Editing a nanobody against a bacterial PilT-like protein

The target is a bacterial PilT-like protein: MISVDTNVIIRLLTGDEQEQFQRAKSLFANENILIATTVILECEWVLRYAYHFSPDEIVNGFQALFGLSNVKLQEASGIYTAIHWHKQGMDFADAIHLATSQGSESFATFDKKFIKSALEITDLLVNEP

The starting binder is a 115-residue nanobody: QVQLVESGGALVQPGGSLRLSCAASGFTSSNANIRWYRQAPGKEREWVAGMWPFGGTPSYEDSVKGRFTISRDDARNTVYLQMNSLKPEDTAVYYCNVYLGQHYWGQGTQVTVSS

In silico complex, binder last:
């Protein structure tokens, strides 16, 4: 099983650097792949801000990639929950943080927009300290 | 010179079908992330469908899943969007796009769904 970093996934999703794309494609064709939660979080930020992909395209790209039979996610249930909340309007990073913290009694933040989103979308307690 | 030219937009009744074409030149479409966007009046441009360069199943925005199908003809270097069961909310200018170090857009083709 091989873990991959952000740049490998970016090449695979965009095809913007052909030589590295072919090597990333070959790696995904021949290996079992593990993707860390922190890598997924970084990929979304890079695709949105550096590559100017729309939020919907990014999420659907992730779902297409994660749907490959040889791809495993470090926090699969948390990531799929976060994608579901993100599609309902929660910021992607906020959704990841909240979904991967579900073992906690509550989530504390100073971000009023996050508190509002969590109230509207989830049954989880998200409060200002 | 990278160029994308959309065609096939028309006025159709609800429930009707259209096939849009995106003719690509200046690059090979089979290994590129070519996708469709649309922009309704007074709204932001939104992603609709895409074919991923790594292969895999094409992806669709939720409201068009099961109704729209993206496909590619490598011999013609052309990407298609088959649109079935069209609804008034599908009315928009449809654009194809590719990222090759920067975003390249076509001119757009108008789709109008109205009775």
């Amino acid at each position: 099983m091989i873990s991959v970093d952000t740049n490998v996934i970016i090449r695979l999703l965009t095809g913007d650097e052909q030589e590295q794309f072919q090597r990333a494609k070959s790696l995904f064709a021949n290996e079992n792949i593990l993707i860390a939660t922190t890598v997924i979080l970084e990929c979304e930020w890079v695709l949105r801000y550096a590559y100017h992909f729309s939020p919907d395209e990014i999420v659907n790209g992730f779902q297409a990639l994660f749907g490959l039979s040889n791809v495993k996610l470090q926090e699969a249930s948390g990531i799929y929950t976060a994608i579901h909340w993100h599609k309902q309007g929660m910021d992607f990073a906020d959704a990841i943080h909240l979904a991967t913290s579900q073992g906690s009694e509550s989530f504390a933040t100073f971000d009023k927009k996050f508190i509002k989103s969590a109230l509207e979308i989830t049954d989880l307690l998200v409060n200002e300290p | 010179q990278v160029q994308l030219v959309e065609s096939g937009g028309a006025l159709v009744q609800p429930g009707g079908s259209l096939r849009l074409s995106c003719a690509a030149s200046g690059f090979t479409s089979s290994n590129a992330n070519i996708r469709w966007y649309r922009q309704a009046p007074g709204k932001e441009r939104e992603w609709v469908a895409g074919m991923w360069p790594f292969g895999g199943t094409p992806s669709y925005e939720d409201s068009v899943k099961g109704r729209f199908t993206i496909s590619r003809d490598d011999a013609r270097n052309t990407v298609y969007l088959q649109m079935n069961s069209l609804k008034p909310e599908d009315t928009a200018v449809y654009y194809c796009n590719v990222y090759l170090g920067q975003h390249y857009w076509g001119q757009g083709t108008q789709v109008t769904v109205s009775s």

All structures and binding effects here are computed, and none is measured. Residues are numbered sequentially along each chain, rather than by an antibody scheme.

At the start, the binder's CDR2 loop lays Trp52, Pro53 and Phe54 over a largely hydrophobic patch that includes target Leu12, Leu13, Phe21, Ala64, Leu65 and Leu68. Binder Arg35 forms a salt bridge with target Glu57, while CDR3 reaches target Asp16 and Tyr51 through Phe53. Each variant is built on the working design, the best so far, and compared with it.

Is P53S predicted to be beneficial, detrimental or neutral? Detrimental. Binder Pro53 rests against target Leu13, Thr14, Gly15 and Phe21, whereas serine keeps only Phe21. New hydrogen bonds appear elsewhere, but they apparently cannot replace the fit of proline's rigid, nonpolar ring.

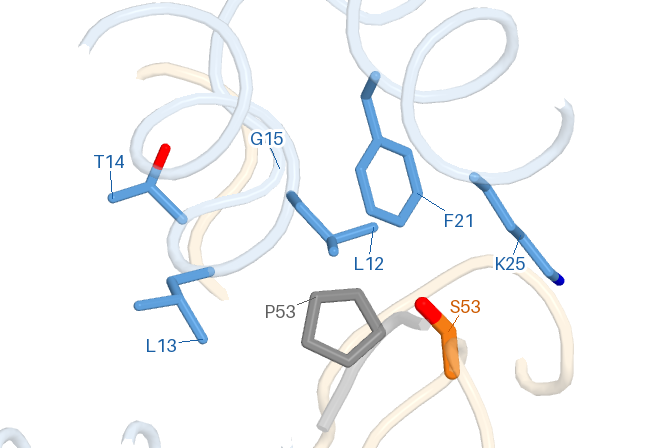
P53S, with the old side chain in gray, the new one in orange, and target residues including Leu13, Thr14 and Phe21 in blue. Only one of the repeated predictions is pictured each time, with dashes for its possible hydrogen bonds; a bond that most other predictions lack is treated as absent in the text.

Is the N33T variant expected to bind less or more tightly? Less tightly. Threonine keeps the asparagine's hydrogen bond to the target Leu13 backbone and adds contacts with target Thr14 and Phe53. However, binder Tyr37 loses its hydrogen bond to target Glu57, and binder Trp47 leaves target Asn60. Losses elsewhere may outweigh the local gains.

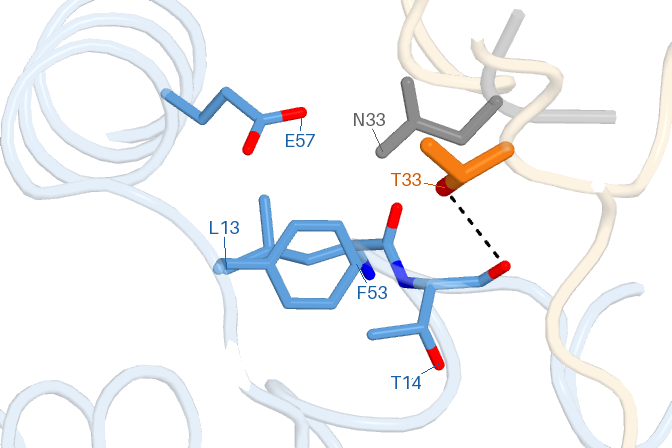
N33T beside target Leu13, Thr14, Phe53 and Glu57.

Does W52I/S59M reduce affinity? Yes, predicted affinity falls sharply. Binder Trp52 normally spans target Leu13, Glu57, Gly61 and Ala64, and binder Ser59 touches target Asn60. The variant cannot be placed reliably on the target, so its contacts are unknown, and neither edit can be singled out.

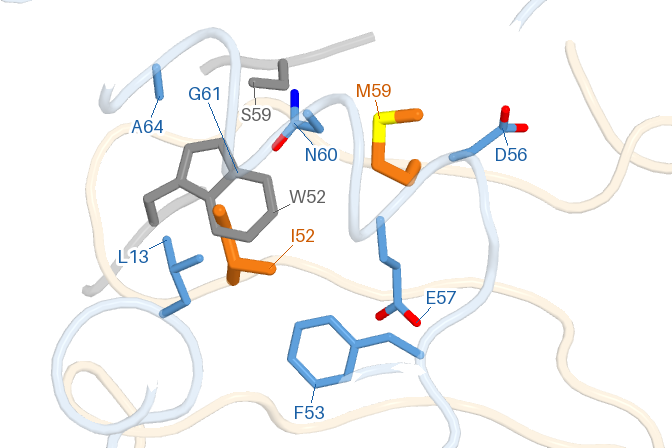
W52I/S59M with target residues including Leu13, Glu57 and Asn60.

Does F54N/Y99W impair binding? Yes, modelled binding suffers badly, with no dependable complex to inspect. Replacing binder Phe54 with a polar amide plausibly sacrifices its packing among the target's leucines. Yet the larger ring at binder position 99, beside target Asp16 and Tyr51, could also be responsible.

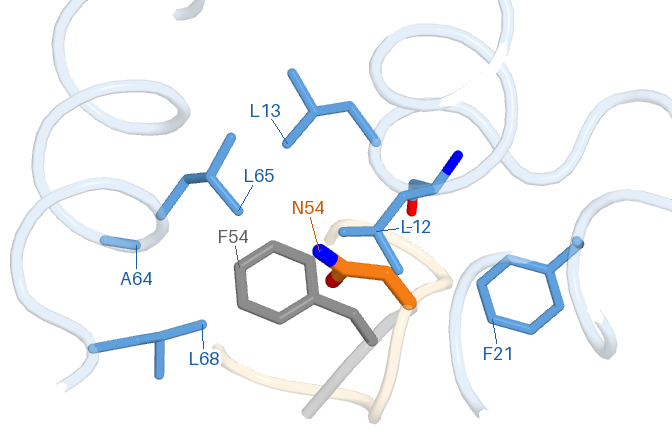
F54N among target Leu12, Leu13, Phe21, Ala64, Leu65 and Leu68.

How does R35I/F54W alter the interaction? The predicted interaction is greatly diminished, and the binder's position becomes uncertain. Isoleucine cannot reproduce binder Arg35's salt bridge with target Glu57, and tryptophan may be too bulky for the patch that holds binder Phe54. Either could explain the drop.

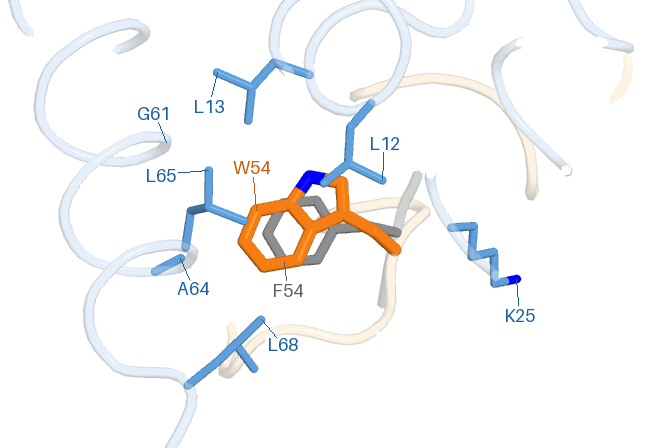
F54W with target residues including Leu12, Leu13, Leu65 and Leu68.

Would W52L count as beneficial, detrimental or neutral? Beneficial, by prediction, and it enters the working design. Leucine gives up the tryptophan's contacts and settles against target Phe53. Meanwhile, the backbone of binder Thr28 bonds to target Gln18, and binder Asn31 meets target Gln18 and Phe21. Some other contacts vanish, but the smaller side chain may let CDR1 seat better.

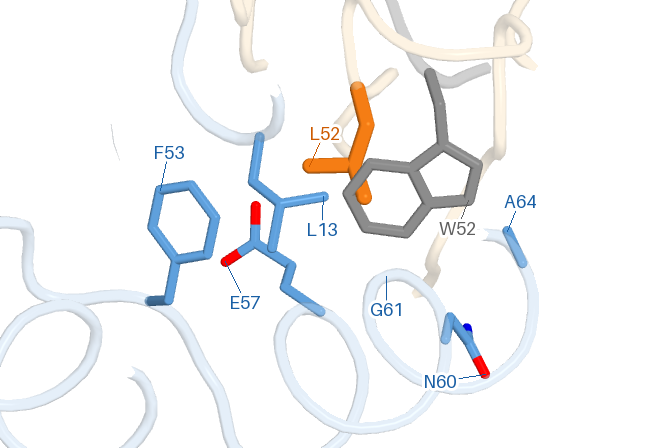
W52L with target residues including Leu13, Phe53 and Glu57.

Does the S59R variant bind less or more tightly? Far less tightly, the prediction says, and no trustworthy arrangement emerges. Binder Ser59 now lies against target Glu57 and hydrogen-bonds to target Asn60. A positive charge looks attractive beside a glutamate, but arginine may simply lack room there.

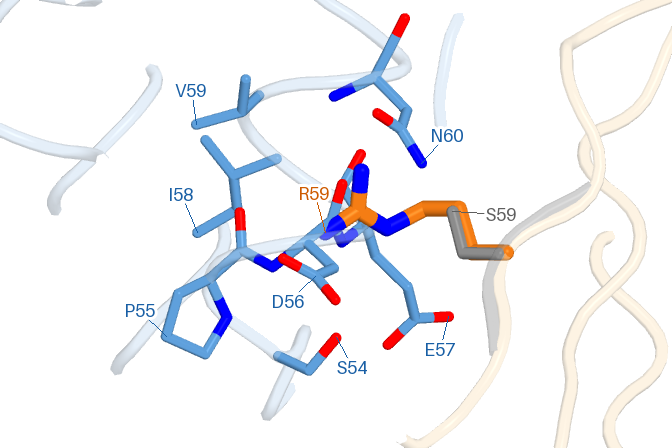
S59R laid onto the earlier design's pose, near target Asp56, Glu57 and Asn60.

Does N31D/Y99K reduce affinity? No, computed affinity rises, and both edits are kept. Binder Asp31 retains the asparagine's contacts with target Gln18, Phe21 and Gln22, adding a backbone hydrogen bond to Gln18. Binder Lys99 still touches target Tyr51 and turns the tyrosine's simple contact with target Asp16 into a salt bridge. The backbone of binder Gly101 also bonds to that aspartate. Charge pairing is a plausible contributor, though the edits are not tested separately.

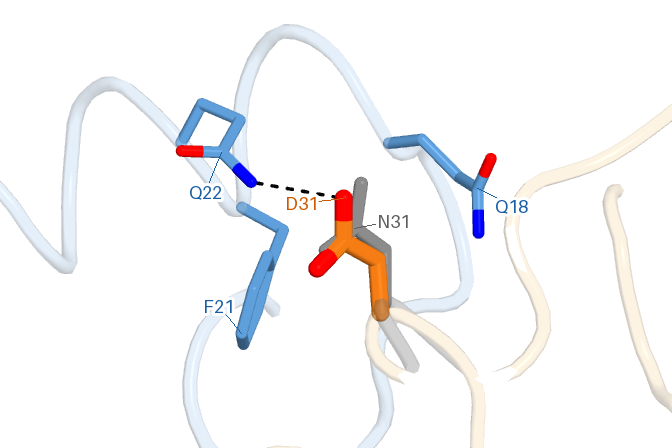
N31D beside target Gln18, Phe21 and Gln22.

Does D31N/P58Y impair binding? Yes, predicted binding weakens. Restoring asparagine at binder position 31 removes the backbone hydrogen bond to target Gln18. Binder Pro58's backbone bond to target Asn60 also goes, with tyrosine only grazing that residue. Either loss could matter.

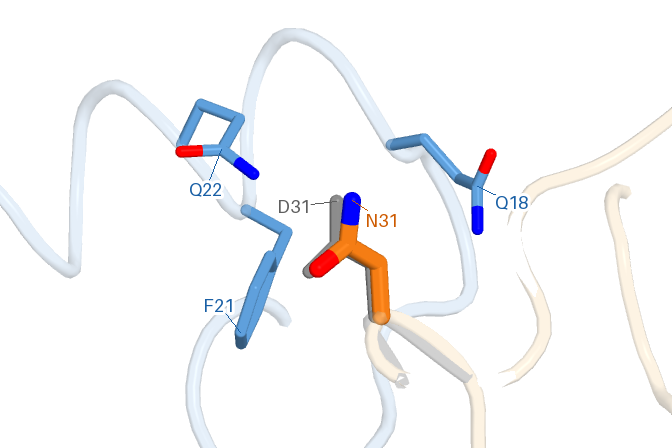
D31N beside target Gln18, Phe21 and Gln22.

What does D31G/L100K do to the interaction? It greatly diminishes it in the model. Glycine only brushes the surface that binder Asp31 occupies and loses the hydrogen bonds to target Gln18 and Gln22. At binder position 100, lysine trades target Gln18 for Gly15 and Asp16. Binder Thr28 and Pro58 lose their backbone bonds too, suggesting a wider loosening.

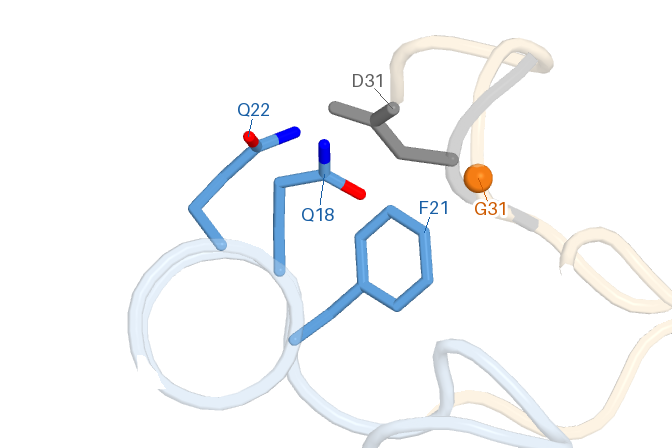
D31G beside target Gln18, Phe21 and Gln22.

Is A32H/P53R beneficial, detrimental or neutral? It is predicted to be strongly detrimental, leaving no credible bound structure. Binder Ala32 sits at the edge of contact with target Thr14, Gly15 and Gln18, while binder Pro53 fits against target Leu13, Thr14 and Phe21. Both replacements are much larger, so crowding is a reasonable guess.

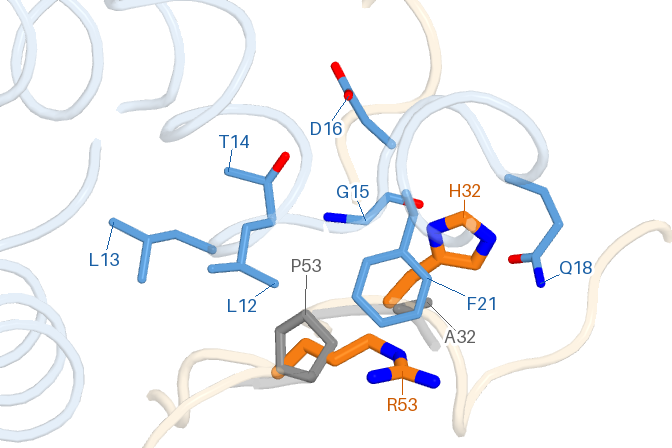
A32H/P53R with target Leu12 through Asp16, Gln18 and Phe21.

Should we expect P53Q to bind less or more tightly? Much less tightly, according to the model. Glutamine bonds to the target Leu12 backbone and keeps target Phe21, but abandons the proline's contacts with target Leu13 and Thr14. Binder Phe54 also exchanges target Leu68 for Leu13. As with serine, a polar side chain seems a poor substitute for the compact ring.

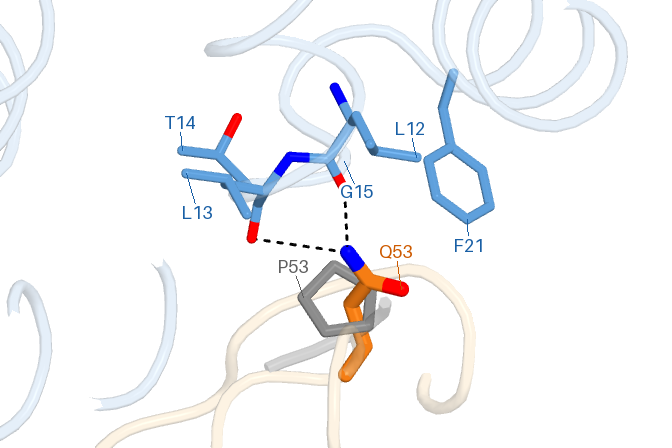
P53Q with target Leu12 through Gly15 and Phe21.

Does A32V/N33A lower affinity? No, predicted affinity increases, and the pair joins the working design. Binder Val32 sits against target Gly15, which alanine hardly reaches. Binder Ala33 keeps the backbone-to-backbone hydrogen bond with target Thr14 and now nestles against that residue instead of target Phe53. Binder Arg35 regains target Phe53, and binder Trp47 hydrogen-bonds to target Glu57. Together, these small nonpolar side chains seem to fit more closely.

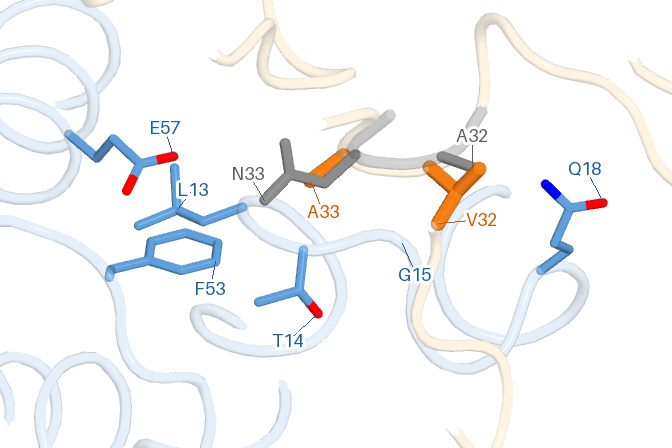
A32V/N33A with target residues including Thr14, Gly15 and Phe53.

Does I34V impair binding? No, computed binding stays about the same, and the working design keeps Ile34. Neither side chain makes a lasting contact with the target, which probably explains why removing one methyl group matters so little.

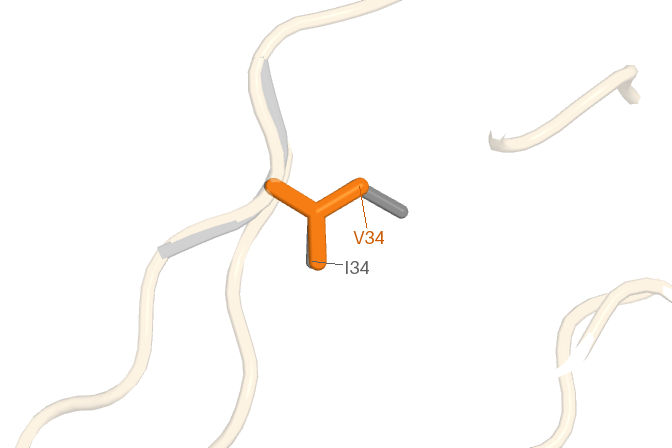
I34V, with no target residue close enough to be drawn.

How does R35S/S59I change the interaction? The modelled interaction is much weaker, and the complex is too uncertain to read. By now, binder Arg35 pairs with target Glu57, leans on target Phe53 and bonds to the backbones of target Tyr51 and His52. Serine has neither the reach nor the charge for this. Isoleucine, in turn, lacks the hydroxyl of binder Ser59, a residue that bonds to target Asn60, so both edits are suspects.

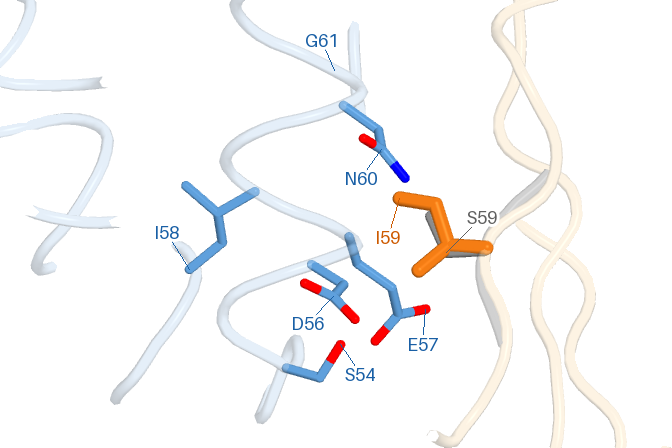
S59I laid onto the earlier design's pose, near target Asp56, Glu57 and Asn60.

The best design overall carries N31D/A32V/N33A/W52L/Y99K. It is predicted to bind far better than the starting nanobody, and its interface is modelled with confidence.

Its sequence is: QVQLVESGGALVQPGGSLRLSCAASGFTSSDVAIRWYRQAPGKEREWVAGMLPFGGTPSYEDSVKGRFTISRDDARNTVYLQMNSLKPEDTAVYYCNVKLGQHYWGQGTQVTVSS

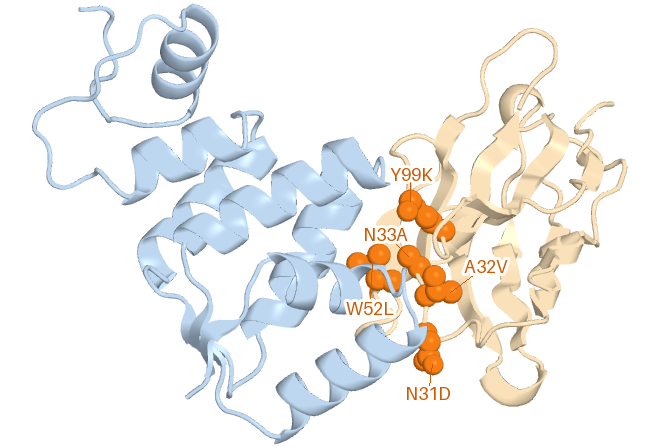
The whole final complex, with the target in pale blue, the binder in pale orange and the side chains that differ from the start as orange spheres.

For this target, the predictions favor a hydrophobic CDR2 of the appropriate shape. Binder Pro53 covers target Leu13, Thr14 and Phe21, and binder Phe54 lies among target Leu12, Ala64, Leu65 and Leu68. At binder position 52, leucine against target Phe53 does better than tryptophan. In CDR1, they favor Asp31 beside target Gln18 and Gln22, followed by small nonpolar residues along target Thr14 and Gly15.

They also favor positive charges that can reach the target's acids, with binder Arg35 at target Glu57 and binder Lys99 at target Asp16, and a small hydrogen-bonding residue, binder Ser59, at target Asn60. The evidence is most direct for binder positions 52, 53 and 59, while the other preferences rest on paired edits.

The predictions argue against polar replacements for binder Pro53 and bulky ones for Ser59 and, less directly, against giving up binder Arg35 or Phe54. A new hydrogen bond or a nearby opposite charge is not enough to recommend an edit, since the rest of the interface still has to fit.